A loop proline stood out in the site on YdaS, a Cro-superfamily DNA-binding transcriptional regulator from Pseudomonadota. Its nonpolar ring lay among side chains from the framework, CDR1 and CDR3 of the starting nanobody. All complexes described here were computer models, so both the structures and the binding outcomes were predictions rather than measurements.

Target sequence: MRLKEYLDTLPRGERKRLAQKLGVSLSYLCQMASGVAHISPLRSVQIEKATSGVVPRQHTRADWRELWPELSELDSGTPVTQVKEEP

Starting nanobody: QVQLQESGGGLVQPGGSLRLSCAASGFTVRFMTMGWFRQAPGKEREFVAASISYFGRTNYADSVKGRFTISTDNAKNTVYLQMNSLNSGDTAVYYCAADFLALDITRSPSEYNYWGQGTQVTVSS

The two are predicted to dock like this:
């Protein structure tokens, strides 16, 4: 799921709680979701963790294959333990 | 704002059937993890069944597998628990619960953010 779609699934007030969990303002979270704000590699991982994998890092950066080439083999949904230890 | 309302509980004979309903408001059931838990007197709340409609995922406790079926009606924003072949071990207060969309179903009651008030199911001869 993309970040914007995920935010639309949340009950009222939960967007603000997600922003707090990520250490950003609600305004900045909305800017990232709309494509106005850039999403760093670190923040793309933090978003993936905070959304329990529903918004994977591949959906927040177009260059994800260059950053994480191993993830192109995981589109089948097979669990990989090394993903949790990525900086 | 978020509300979960269970209904359909009651008294039933062993081997009988009941269908529980959970009407939801304040969110869209299709995009949530929806669960059923139960609590017998003197026991901790235990997992019964859950579904993630968006990902087509279901999970059942071993004690109810093959007898209970969780389903959703997205048009009515309602989750059901069809309970068949009921026995005395199924007597409990049944709770509807909801959590945010996830890839996998959690069985832990502490992970669910929203709860209904419960409906009593009693199985007796």
């Amino acid at each position: 799921m993309r970040l914007k779609e995920y935010l639309d699934t949340l009950p009222r007030g939960e967007r603000k709680r997600l922003a707090q969990k990520l250490g950003v303002s609600l305004s900045y979270l909305c800017q990232m979701a709309s494509g106005v704000a850039h999403i760093s590699p670190l923040r793309s991982v933090q978003i993936e963790k905070a959304t329990s994998g529903v918004v994977p890092r591949q959906h927040t950066r177009a260059d994800w294959r260059e950053l994480w080439p191993e993830l192109s083999e995981l589109d089948s949904g097979t669990p990989v333990t090394q993903v949790k230890e990525e900086p | 704002q978020v509300q979960l309302q269970e209904s359909g509980g009651g008294l039933v004979q062993p081997g009988g059937s009941l269908r529980l309903s959970c009407a939801a408001s304040g969110f869209t059931v299709r995009f949530m993890t929806m669960g059923w838990f139960r609590q017998a007197p003197g026991k901790e709340r235990e997992f019964v069944a859950a579904s993630i409609s968006y990902f087509g995922r279901t999970n059942y406790a071993d004690s109810v597998k093959g007898r209970f079926t969780i389903s959703t009606d997205n048009a009515k924003n309602t989750v059901y628990l069809q309970m068949n072949s009921l026995n005395s071990g199924d007597t409990a207060v049944y709770y509807c619960a909801a959590d945010f969309l996830a890839l996998d179903i959690t069985r832990s009651p502490s992970e669910y953010n929203y709860w209904g008030q419960g409906t009593q199911v009693t199985v007796s001869s």

Residues were numbered sequentially along each chain, not by an antibody scheme. The proline, target P11, touched binder V2, F27, M32, F100 and Y114. Binder F100 also reached target L10 and E14, binder Y114 hydrogen-bonded to E14, and binder F31 rested on target T9. Binder Y54, L101 and L103 together covered the target's loop residues M1, G53 and V54. The starting design served as the running best until a mutation improved on it.

The first trial made L103P in CDR3, where the leucine lay against target G53 and V54. The mutation was predicted to be strongly deleterious, and the variant could not be placed on the target with confidence. Proline restricts the backbone and lacks an amide hydrogen, so it may have distorted this stretch of the loop.

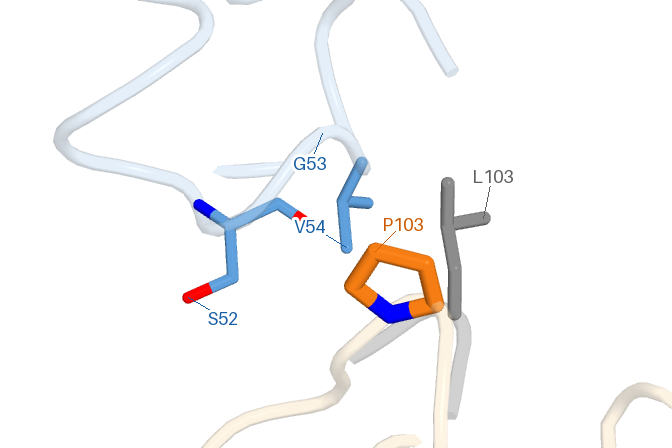
L103P is shown near target S52, G53 and V54 with the variant laid onto the earlier pose, the old side chain in gray, the new one in orange and the target's residues in blue. These views use one predicted model apiece and draw its polar contacts as dashes; the text follows the consensus of the predictions, so the two can differ.

The second trial, Y54I, replaced a CDR2 tyrosine that touched target M1. The predicted effect was negative, with no reliable binding arrangement. Methionine often packs well against aromatic rings, and the shorter, branched isoleucine may have been unable to offer the same surface.

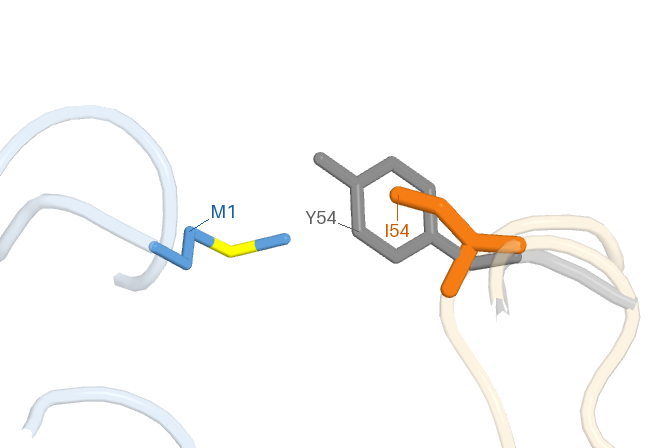
Binder mutation Y54I is shown beside target M1.

Next, Y54D exchanged the same tyrosine, and its contact with target M1, for aspartate. This was computed to be highly unfavorable, and the complex was again poorly defined. Isoleucine had at least stayed nonpolar, whereas a small carboxylate is costly to strip of water beside a methionine, which could explain the larger penalty.

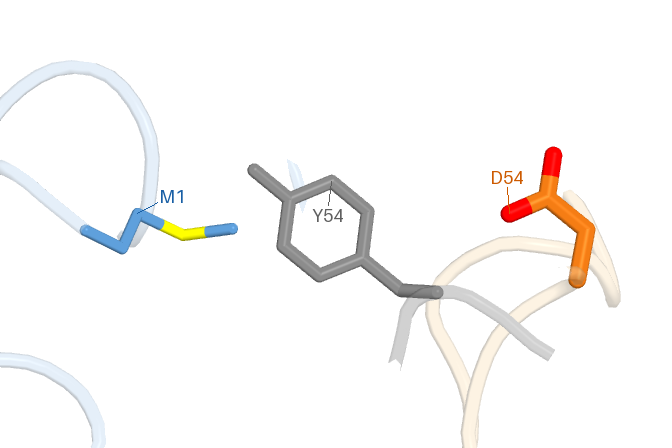
Y54D is overlaid on the earlier pose, next to target M1.

The fourth trial made Y114N in CDR3, where the tyrosine leaned on target P11 and hydrogen-bonded to target E14. Its predicted effect was strongly negative, and no dependable pose emerged. Asparagine can donate hydrogen bonds, but it is much shorter and has no ring to lay against a proline, so reach and packing probably both suffered.

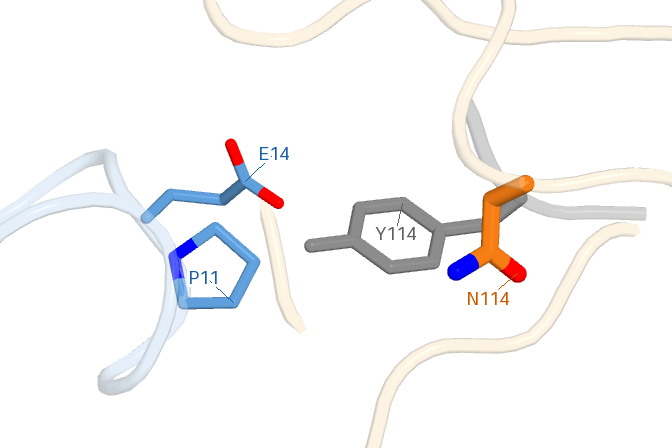
Y114N is shown with target P11 and E14.

In the fifth trial, F100W enlarged a CDR3 ring that contacted target L10, P11 and E14. The mutation was predicted to be beneficial and became part of the running best. The tryptophan gave up P11, kept L10 and E14, and extended along the target's helix to R17, L18 and K21. It also hydrogen-bonded to E14, while the backbone of binder L101 gained a hydrogen bond to target Y6. The indole seemed well suited here: its broad face could cover leucines and the aliphatic stems of charged residues, while its NH could pair with the glutamate.

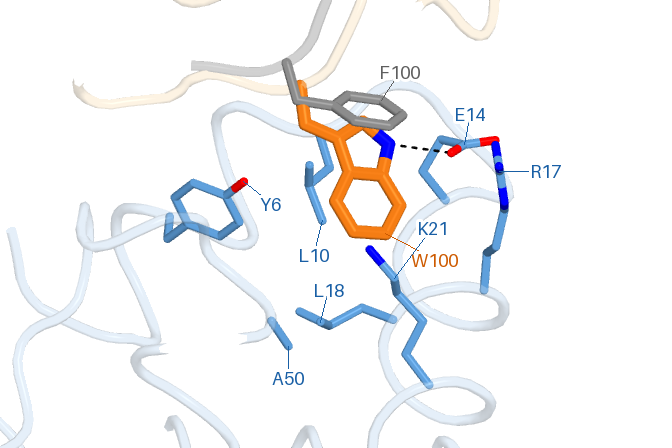
F100W is shown among target Y6, L10, E14, R17, L18 and K21.

W100S then put serine in place of that tryptophan, which spanned target L10 and the helix from E14 to K21. The change was computed to be very unfavorable and left the binder without a credible placement. Serine's hydroxyl apparently could not make up for the loss of so much nonpolar surface.

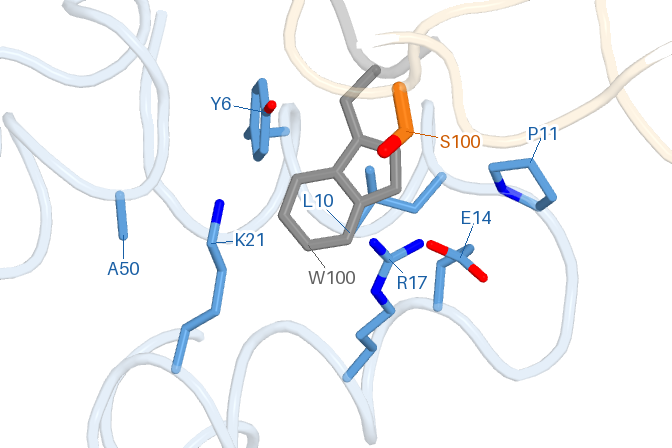
W100S is superimposed on the earlier pose, with target residues including L10, E14, R17 and K21.

The seventh trial, F31L, altered the CDR1 phenylalanine resting on target T9. It was predicted to be neutral, and the running best kept F31. Leucine touched T9 as well, suggesting that this contact did not depend on an aromatic ring.

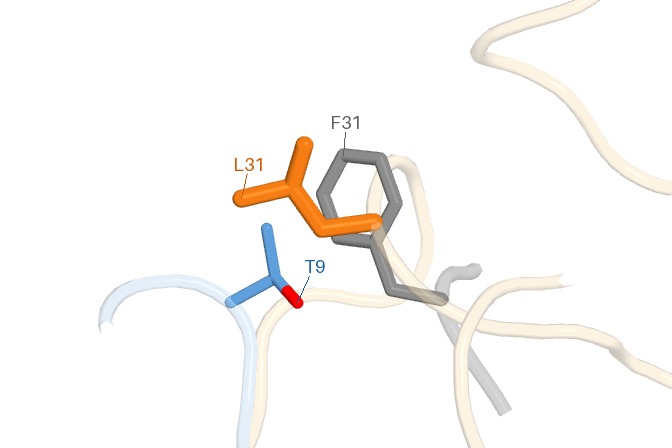
F31L is shown next to target T9.

Y114Q came next, at a tyrosine that in the running best lay against target P11 and E14 and hydrogen-bonded to the latter. The predicted effect was sharply negative, and the model gave no trustworthy complex. Glutamine is longer than asparagine but also fared badly, which pointed to the missing ring as their shared problem.

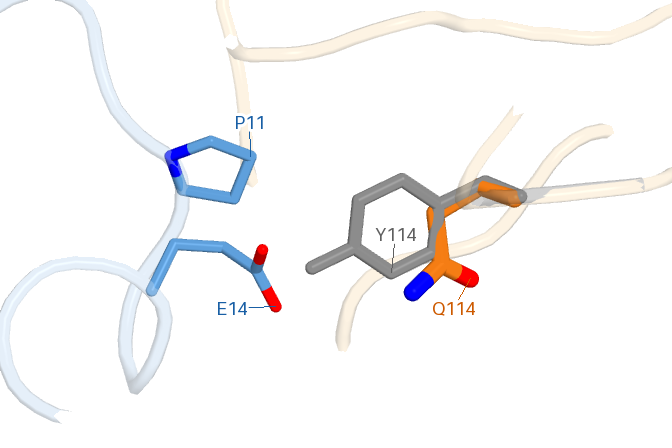
Y114Q is laid onto the earlier pose beside target P11 and E14.

The ninth trial made W100L, replacing the indole that covered target L10, E14, R17, L18 and K21. This was predicted to be severely deleterious, with the binder's position left uncertain. Hydrophobicity alone seemed insufficient, since leucine lacks the length, flat face and hydrogen-bond donor of tryptophan.

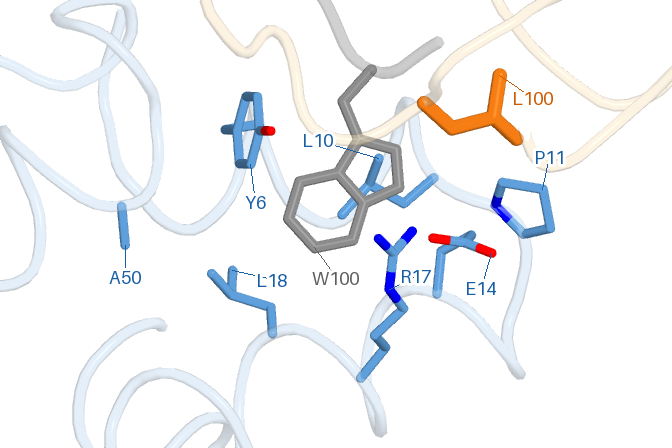
W100L is shown with target residues including L10, P11, E14, R17 and L18.

In the tenth trial, E111K reversed the charge of a CDR3 residue that had no consistent contact with the target. The mutation was computed to be favorable and joined F100W in the running best. The lysine made no lasting contact either, although a hydrogen bond appeared between the backbones of binder L103 and target S52. Direct contacts did not explain the gain. A shift in the loop's conformation, or a longer-range electrostatic effect, was possible.

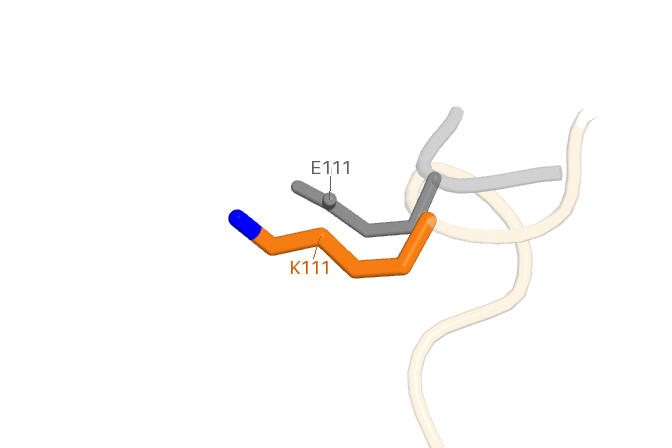
E111K is shown with no target residue near enough to be drawn.

The eleventh trial, Y114W, changed the tyrosine that sat on target P11 and hydrogen-bonded to target E14. The predicted effect was positive, and the running best now carried F100W, E111K and Y114W. The tryptophan packed against both P11 and E14 without the hydrogen bond, and elsewhere binder L103 lost its contact with target V54. Together with the asparagine and glutamine results, this suggested that aromatic surface mattered more at position 114 than a polar link to the glutamate.

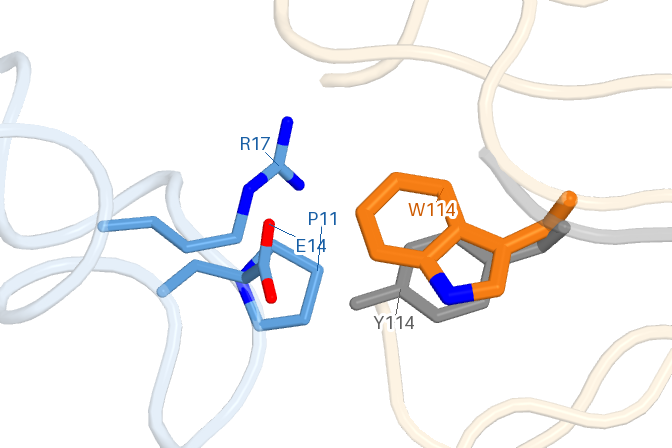
Y114W is shown with target P11, E14 and R17.

M32A then shortened a CDR1 methionine that touched target P11. It was computed to be strongly unfavorable, and no well-defined complex resulted. Alanine may have left a gap in the nonpolar surroundings of the proline, or removed support for the binder's own loops.

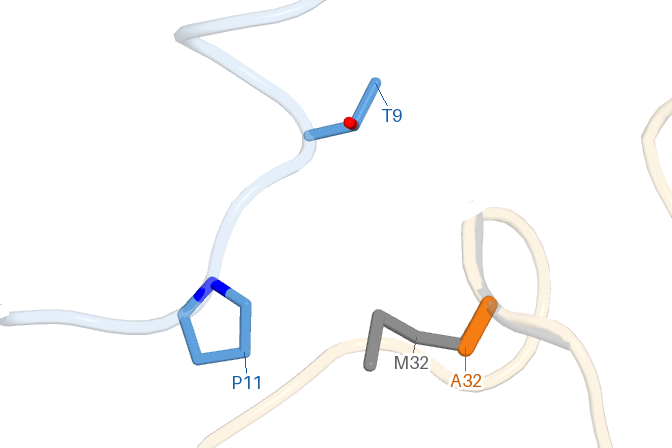
M32A is overlaid on the earlier pose near target T9 and P11.

The thirteenth trial made W100Y, where the tryptophan stretched from target L10 to K21 and hydrogen-bonded to E14. The mutation was predicted to be deleterious. Tyrosine kept L10, E14 and the hydrogen bond, but no longer reached R17, L18 or K21. The backbone bonds from binder L101 to target Y6 and from binder L103 to target S52 disappeared, although L103 regained target V54. A ring with a donor thus seemed to supply only part of what the larger indole offered.

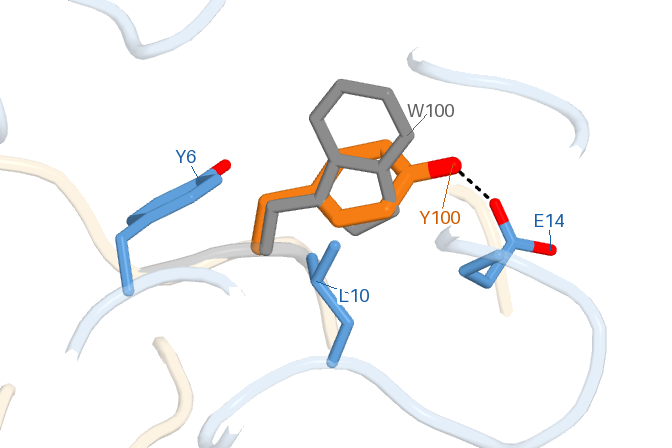
W100Y is shown with target Y6, L10 and E14, the old binder laid onto the new pose.

W100L was then tried again, this time alongside K111 and W114, with the tryptophan still covering target L10 and the adjoining helix. Its predicted effect was strongly negative. Here a pose could be examined, and leucine touched only target L10 and P11. Binder V2 came away from P11, and the backbone bonds to target Y6 and S52 were lost. Leucine may have fared worse than tyrosine because it surrendered E14 along with the rest of that helix.

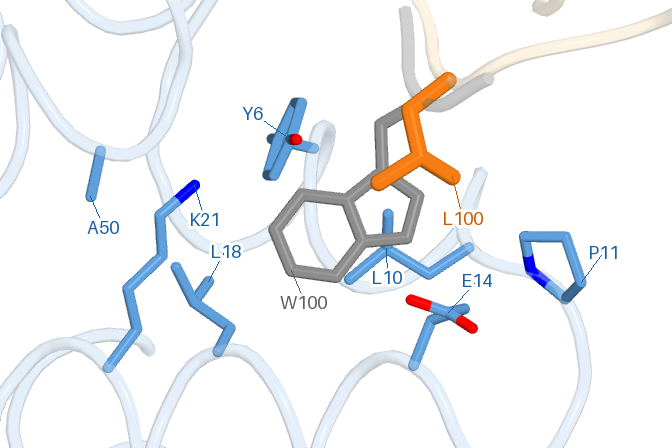
W100L is shown among target residues including Y6, L10, P11, E14, L18 and K21.

The fifteenth trial, F55R, changed a CDR2 phenylalanine that by this stage lay against target V54. This was computed to be unfavorable. Arginine found no steady partner on the target, though binder L103 picked up the contact with V54. A charged, flexible side chain was probably a poor match for the valine's nonpolar surface.

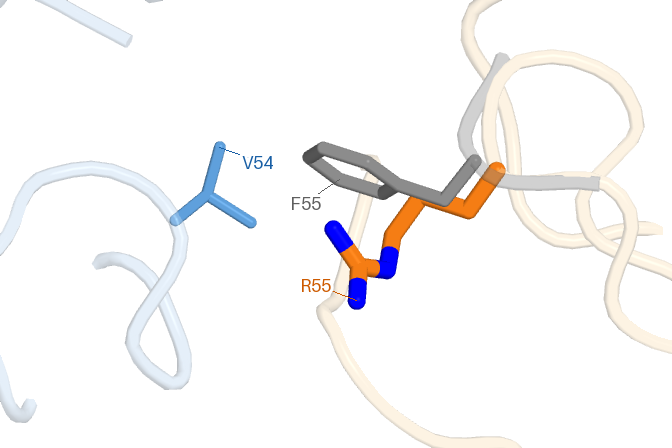
F55R is shown beside target V54.

L101V followed in CDR3, where the leucine bridged target M1 and V54 and its backbone hydrogen-bonded to target Y6. The mutation was predicted to be highly deleterious, and the variant had no convincing binding mode. Valine is shorter and branches closer to the backbone, so it may have fallen short of these partners or disturbed the loop beside binder W100.

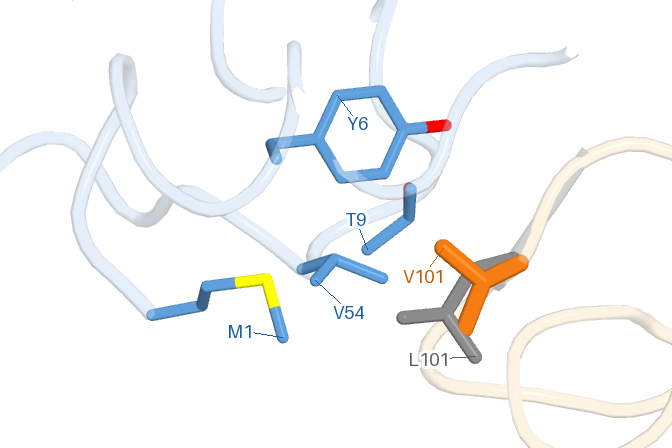
L101V is laid onto the earlier pose with target M1, Y6, T9 and V54.

In the seventeenth trial, W114D replaced the indole lying on target P11 and E14. The predicted effect was heavily negative, with no secure placement of the binder. Aspartate removed the ring and would have brought a negative charge near E14, probably adding repulsion to the loss of packing.

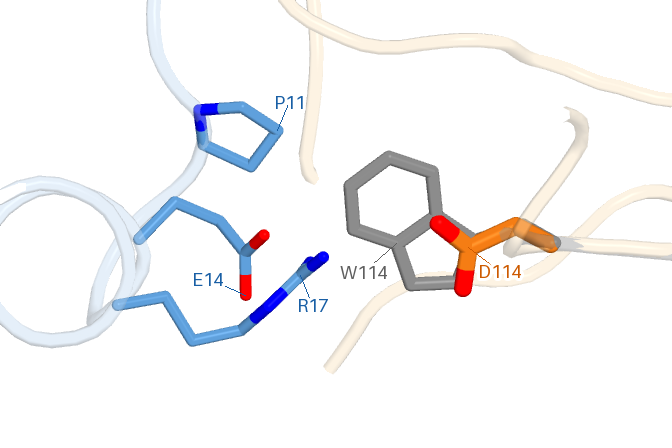
W114D is superimposed on the earlier pose near target P11, E14 and R17.

F55E put glutamate in place of the CDR2 ring that touched target V54. It was computed to be very unfavorable, and the complex could not be modelled with confidence. Like arginine, glutamate set a charge against a nonpolar residue. Its shorter aliphatic stem might account for the greater cost, though there were no contacts to confirm this.

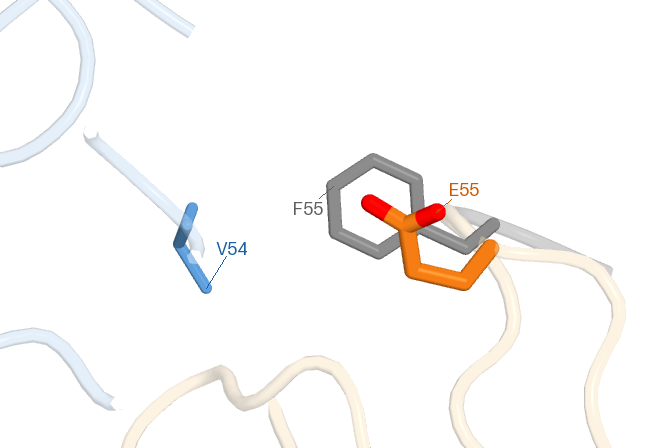
F55E is shown next to target V54.

The nineteenth trial, F55M, exchanged the same phenylalanine on target V54 for methionine. It was predicted to be deleterious, and the running best kept F55. Methionine still touched V54, so the contacts alone did not explain the drop. A rigid, flat ring may simply have fitted better than a flexible chain.

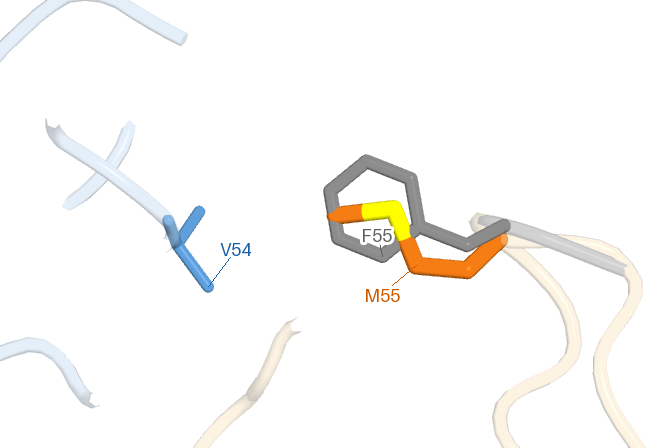
F55M is shown with target V54.

The best design overall carried F100W, E111K and Y114W, all in CDR3. Its predicted binding was far better than that of the start, and its interface was modelled with confidence.

Final nanobody: QVQLQESGGGLVQPGGSLRLSCAASGFTVRFMTMGWFRQAPGKEREFVAASISYFGRTNYADSVKGRFTISTDNAKNTVYLQMNSLNSGDTAVYYCAADWLALDITRSPSKYNWWGQGTQVTVSS

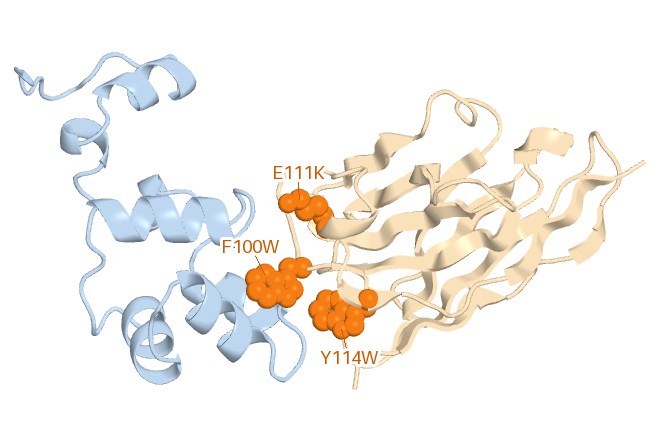
The whole final complex is shown with the target in pale blue, the binder in pale orange and the side chains that differ from the start as orange spheres.

On this target, the predictions favored large aromatic side chains around P11 and the helix face from E14 to K21. Binder position 100 did best with tryptophan, which covered that face and hydrogen-bonded to target E14. Phenylalanine and tyrosine fell short, and leucine and serine far short. Position 114 also preferred tryptophan, even without a hydrogen bond, and joined binder V2, F27 and M32 around the proline. Against target M1 and V54, the models favored the aromatic rings of binder Y54 and F55 and the full length of L101. Backbone hydrogen bonds from binder L101 and L103 to target Y6 and S52 completed the CDR3 contacts. Binder position 31 tolerated leucine, and position 111 preferred lysine to glutamate for reasons that remained unclear.

The predictions argued against charges at binder positions 54 and 55, small polar or acidic residues at 114, shortening M32 or L101, and proline at 103. Even nonpolar replacements lost ground at 54, 55, 100 and 101, so this surface appeared to call for the size and shape of a side chain as well as its hydrophobicity.